An arginine projects from a helix of the target, the toxin component of a toxin-antitoxin system, offering a binder both a charged tip and a long stem to lean against. Nearby, the target's strands present a largely hydrophobic surface. The structures and binding outcomes described here are all computed, with no affinity measurement behind them.

The target sequence is: MVRDKGIEWDASADKHGFSLDDVMYAARHITGQLTYVEDGETYVKFTGLHHGDPLVPSVEVVMKMTGGGTIVVFHVNAEQSGFLDRR

The starting design, a 70-residue minibinder, is: GSRRIRELQRIVASLQAQIREVERNEAPGSEAADAELQRLTTAYLYYLFMLQLEIMADIARRRRAQRRNQ

Predicted complex (target, then binder):
Amino acid sequence: MVRDKGIEWDASADKHGFSLDDVMYAARHITGQLTYVEDGETYVKFTGLHHGDPLVPSVEVVMKMTGGGTIVVFHVNAEQSGFLDRR
Amino acid sequence: GSRRIRELQRIVASLQAQIREVERNEAPGSEAADAELQRLTTAYLYYLFMLQLEIMADIARRRRAQRRNQ
């Protein structure tokens, strides 16, 4: 069991071949975000710059903060239109 | 409300400045620099979540006050 305040990577985030490093880079270069609370947990959807493949200029990310303060990454993909328009 | 938001804004800005300083001063691929960037970015994300929560709570409080005046 992980009790630290670090960042955890859910298996679903592996779907599109991006890494935690891609998420951390995007978080340092955020271009948009949407935050909501569900079931006592805070979710953030954001877009940010990508430092890898130049044909993928930005990524979209979904993460949440648990009640214990751990951040979990659930989703990373090349940014798609409309990502920030929906929960 | 607004005092907490300003405090969190200052913390987030400080972390962003520290991140930029590490990026400016360190060679790419340095293990120490990478570890420091990971630590700072994690803290930045934590306080970003906290700031966003406070903003959402403040908006909700303002909307409730407006409804009471109707």

That arginine is R28. At the start it meets I19 and E23 from the binder's first helix and T41 from the second, which also runs across the target's strands. Each candidate makes one change to the parent sequence, meaning the best design so far.

How does the F49M candidate bind the target compared with the starting design?

Prediction: It binds far more tightly in the model. In the binder's second helix, F49 lies against target T42, Y43, V44, M63, K64, M65 and I71. Methionine keeps all but T42 and Y43. Elsewhere, binder T41 gains a hydrogen bond to target R28, while binder Q52 and M56 reach target V44 and V37, respectively. A flexible chain may settle into this patch more easily than phenylalanine, letting the whole helix seat better. F49M is carried forward.

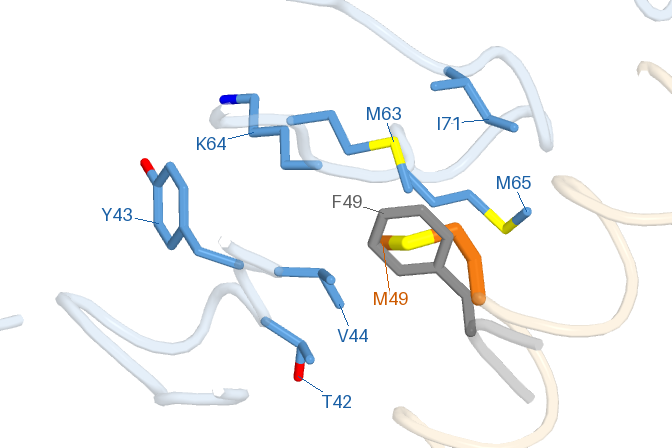
F49M beside target V44, M63, M65 and I71, with the old side chain gray, the new one orange and target residues blue. Here and below, any dashes link polar atoms that lie close in one sampled model; a bond that most other predictions lack is treated as absent in the text.

How would binding shift if the binder took on T42Y?

Prediction: It would likely weaken. Binder T42, in the second helix, now rests against K5 in a target loop, whereas tyrosine lies against target G6 and I7. The small threonine may simply suit this edge of the site better than a long aromatic group. The parent sequence keeps threonine.

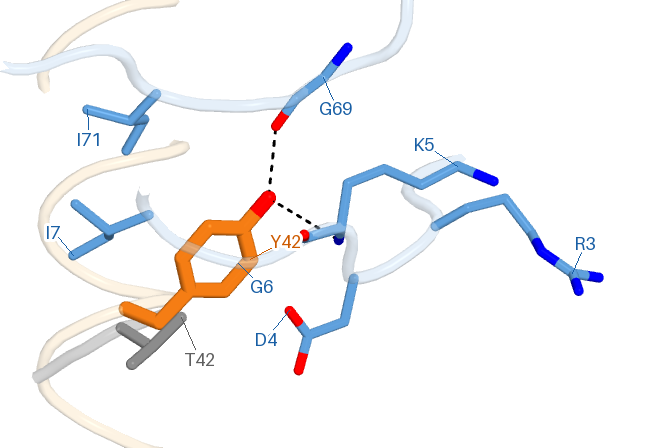
Binder change T42Y with target K5, G6 and I7.

Does M49W cost us anything in binding?

Prediction: Yes, a large loss is expected. Tryptophan touches everything methionine does, plus target T42 and Y43. However, binder I19 loses its contact with target R28, and the hydrogen bonds from binder E23 to target H29 and binder T41 to target R28 disappear. The bulky double ring probably shifts the binder, so a wider local footprint comes at a distant cost. Methionine stays.

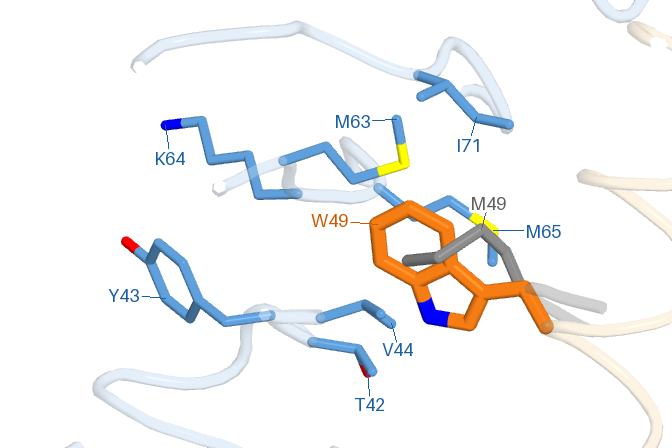
M49W among target T42, Y43, V44, M63 and M65.

How does the I19V candidate compare with the parent sequence?

Prediction: Its computed binding is about the same. Valine is one carbon smaller than isoleucine, yet it still reaches from the first helix to target R28. The hydrogen bond between that arginine and binder T41 drops out, apparently at little cost. The change is not adopted.

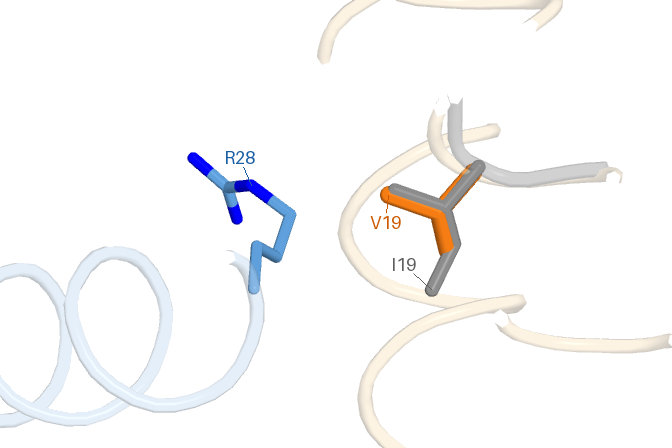
I19V next to target R28.

What would happen to binding with L37G?

Prediction: It is expected to weaken. Position 37, in the second helix, only grazes target R28 before and after, and binder T41 loses its hydrogen bond to that residue. These contacts explain little, since I19V loses the same bond harmlessly. Glycine's tendency to destabilize helices is a plausible cause. Leucine is retained.

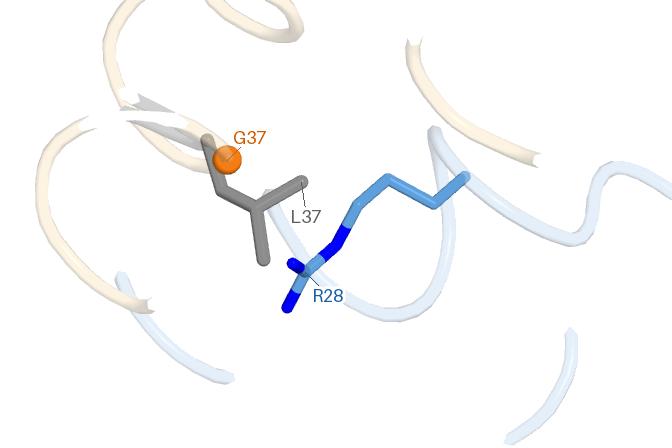
L37G near target R28.

Is there a binding cost to I19T?

Prediction: No, modelled binding holds roughly level. Threonine leans on target R28 as isoleucine does, and binder T41 again gives up its hydrogen bond. Taken with valine, this suggests that position 19 accepts a smaller branched side chain, even a polar one. The parent sequence keeps I19.

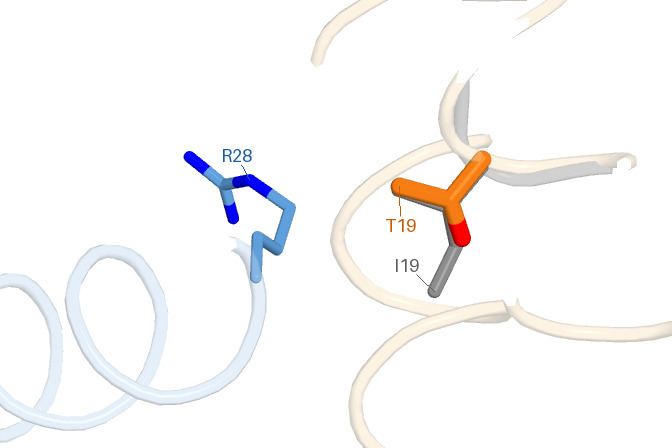
I19T next to target R28.

How well does the T41Y candidate bind relative to the parent sequence?

Prediction: It is expected to bind far more weakly. Binder T41 sits against M24 and R28 on the target helix and hydrogen bonds to the arginine. With tyrosine, the binder cannot be placed reliably, so its new contacts are unknown. The likely problem is a large ring where the helices leave room only for something small. T41 stays.

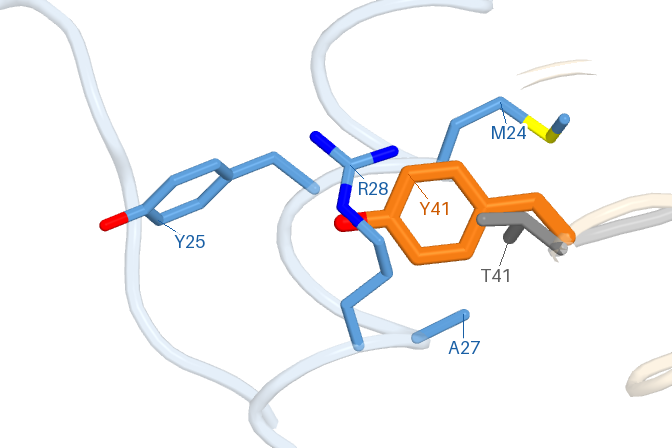
T41Y laid onto the parent sequence's pose, with target M24, Y25, A27 and R28.

How would binding respond to M50Q?

Prediction: It would probably weaken sharply. From the second helix, M50 rests on target M65, which glutamine only brushes. Binder M49 also loses target M63, and the hydrogen bonds from binder T41 to target R28 and binder Q52 to target T35 vanish, although binder T42 picks up target G6. Replacing a hydrophobic chain with an amide seems to loosen this particular parent's fit. The change is dropped.

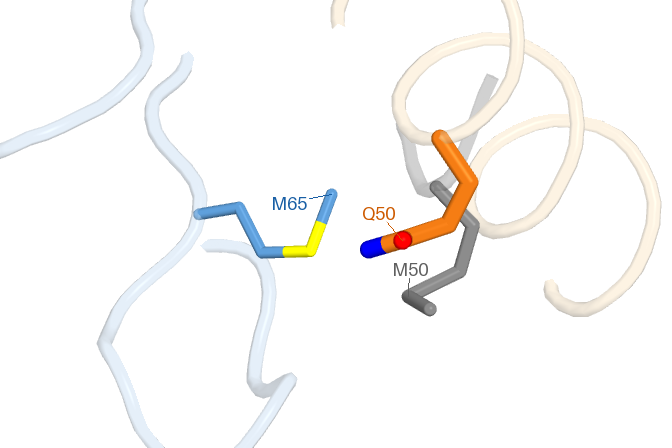
M50Q beside target M65.

Does E23L sacrifice any binding?

Prediction: No, computed binding is essentially unchanged. In the first helix, E23 forms a salt bridge with target R28 and a hydrogen bond with target H29. Leucine makes neither and just skims H29. Polar pairs often contribute little overall because water competes for both partners, which may be the case here. E23 remains.

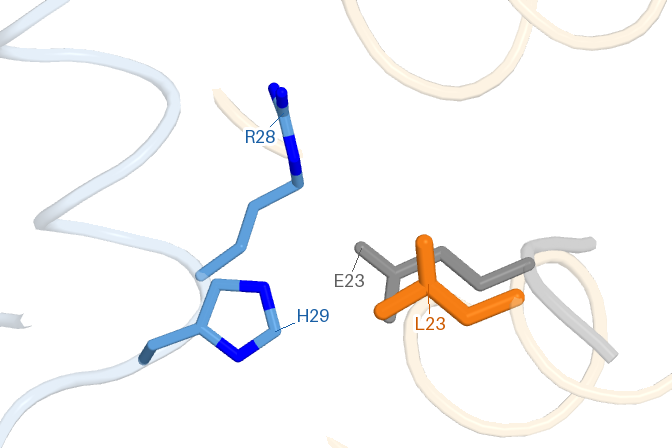
E23L with target R28 and H29.

How does the L45Y candidate fare against the parent sequence?

Prediction: Its modelled binding is far weaker. L45, in the second helix, touches both A27 on the target's helix and M63 on one of its strands. The tyrosine candidate has no dependable bound arrangement to inspect. One inference is that this hydrophobic junction cannot accommodate a longer, rigid side chain with a polar tip. Leucine stays.

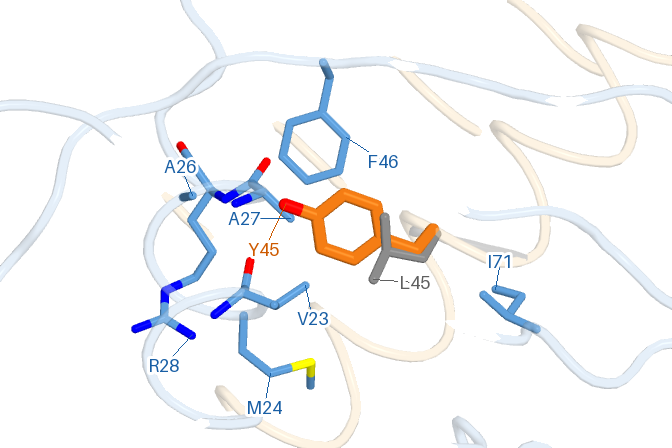
L45Y laid onto the parent sequence's pose, with target M24, A27, R28, F46 and I71.

How would binding shift if the binder took on Q38D?

Prediction: It would probably strengthen. Q38, in the second helix, makes only glancing contact with target M24. Aspartate lies against target K5 and forms a salt bridge with it, while binder T42 gains a hydrogen bond to the same lysine's backbone. The negative charge of target D21 is close by, but securing the loop appears to outweigh that repulsion. Q38D joins F49M in the parent sequence.

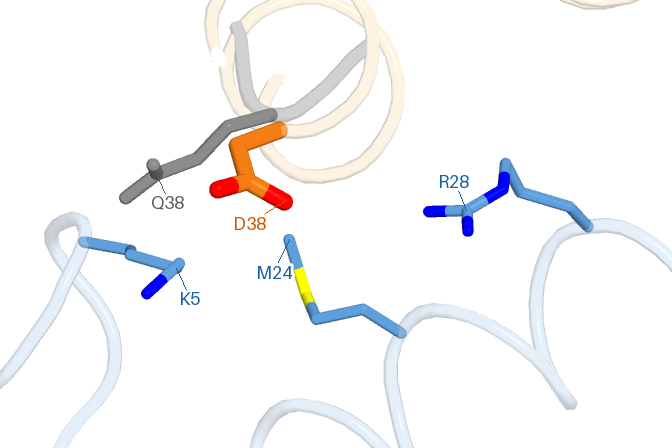
Q38D with target K5, M24 and R28.

Does L53I cost us anything in binding?

Prediction: No, it gains binding in the model. Leucine and isoleucine at this second-helix position both touch target T42 and M65, so the contacts alone do not explain the gain. Branching closer to the backbone may give a snugger fit against the strands. L53I is carried forward with F49M and Q38D.

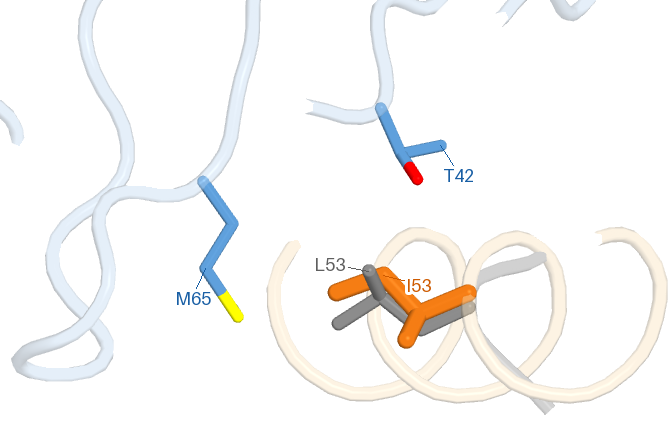
L53I against target T42 and M65.

How does the Q52D candidate bind compared with this updated parent sequence?

Prediction: It is expected to bind more weakly. Q52, in the second helix, hydrogen bonds to target T35 and lies against both T35 and V44. Aspartate keeps T35 and adds a hydrogen bond to target Q33, but no longer reaches V44. Binder Y44 also leaves target I30, and binder T41 loses its bond to target R28. Holding a charge against this uncharged surface may cost more than the added bond returns. Glutamine stays.

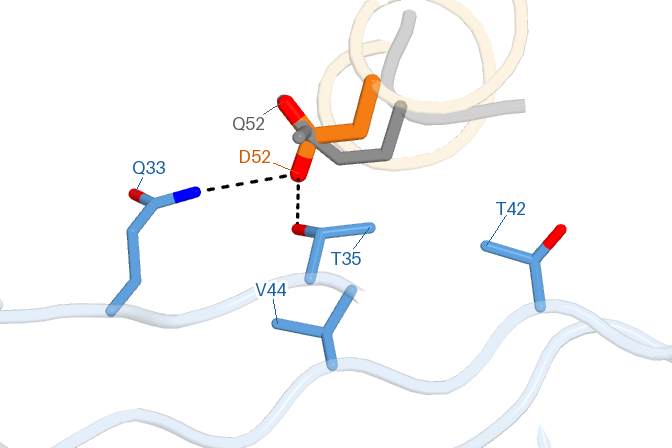
Q52D with target Q33, T35, T42 and V44.

What would M50Q do to binding now that the parent sequence includes D38 and I53?

Prediction: It would probably make little difference. This time glutamine stays against target M65, as methionine does. The earlier heavy penalty therefore seems to depend on the surrounding sequence. Binder I53, which also touches M65, might steady the region, but its effect cannot be separated from that of binder D38. M50 is kept.

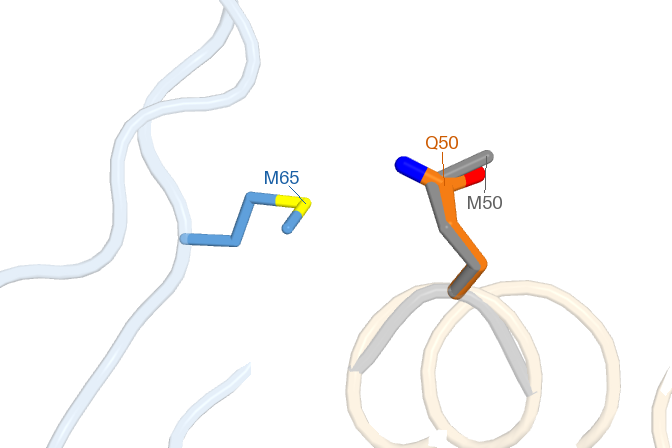
M50Q and target M65.

Is any binding lost with L48A?

Prediction: No, computed binding stays about level. L48, in the second helix, only brushes target I30, Q33 and M63, and alanine makes no lasting contact. Binder T42 also loses its hydrogen bond to the backbone of target K5. The leucine appears peripheral, and alanine, a good helix former, can stand in for it. The parent sequence is unchanged.

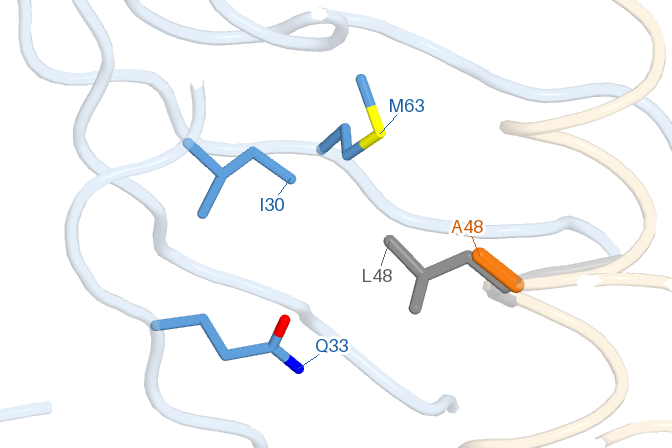
L48A near target I30, Q33 and M63.

How does the M49Y candidate compare with the parent sequence?

Prediction: It binds about equally well in the model. Tyrosine keeps methionine's contacts with target T42, V44, K64, M65 and I71, gives up M63, and hydrogen bonds to the backbone of target T42. Binder D38, T42 and L45 gain contacts with target M24, G6 and F46, respectively, while binder I53 leaves target M65 and binder T41 loses its bond to target R28.

The hydroxyl's hydrogen bond may offset the cost of fitting a ring here. Phenylalanine and tryptophan appear only in an earlier background, however, so the comparison is imperfect. Methionine remains.

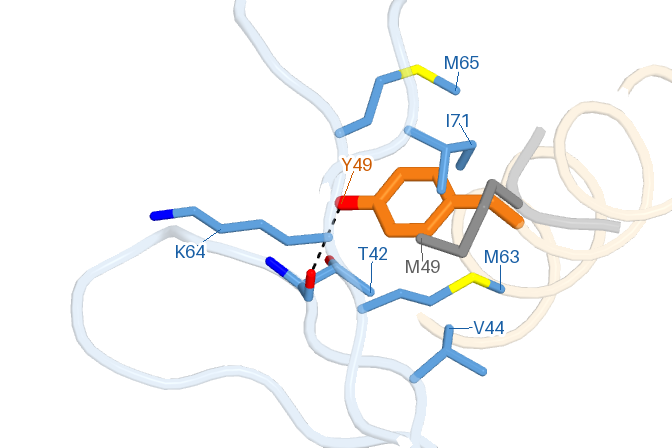
M49Y among target T42, V44, M63, M65 and I71.

How would binding shift if the binder took on Q52A?

Prediction: It would probably not shift appreciably. Alanine still touches target T35 but lacks glutamine's hydrogen bond to it and its contact with target V44. Binder L45 meanwhile gains target F46. Since a short neutral residue is tolerated, aspartate's penalty here more likely comes from charge than from length. Q52 is retained.

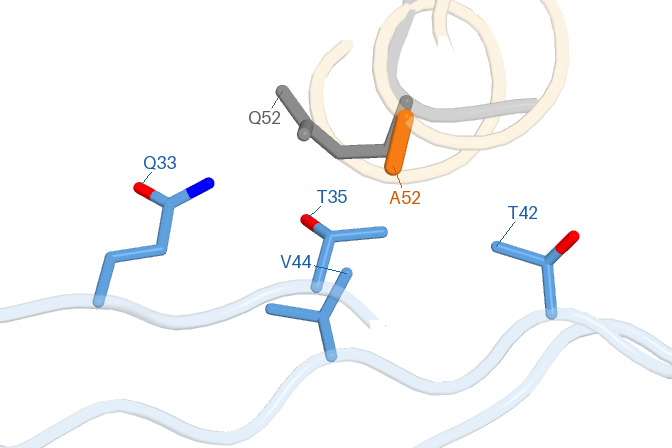
Q52A with target Q33, T35, T42 and V44.

The best design overall carries F49M, Q38D and L53I, and it is predicted to bind far better than the start. Its sequence is: GSRRIRELQRIVASLQAQIREVERNEAPGSEAADAELDRLTTAYLYYLMMLQIEIMADIARRRRAQRRNQ

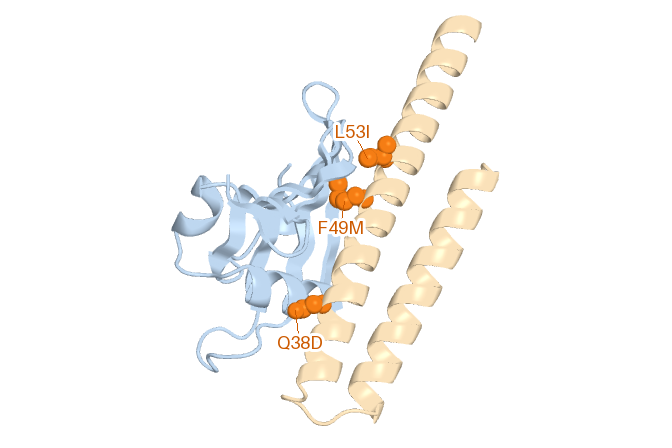
The whole final complex, with the target pale blue, the binder pale orange and the side chains that differ from the start as orange spheres.

The predictions favor a binder whose second helix carries the interface. Against the target's helix, they favor a small residue such as threonine at binder position 41 and an aliphatic one such as leucine at 45. Over the strands, they favor flexible methionine at 49, with tyrosine a comparable option in the final background, and isoleucine at 53. Methionine is the safer choice at 50, where tolerance of glutamine depends on context. Beside target K5, the preferred binder residues are aspartate at 38 for the salt bridge and compact threonine at 42.

Binder positions 19, 23, 48 and 52 are more forgiving, each accepting a smaller or less polar residue when changed alone. The choices to avoid, by these predictions, are tyrosine at 41, 42 or 45, phenylalanine or tryptophan at 49, glycine within the helix at 37, and negatively charged aspartate at 52.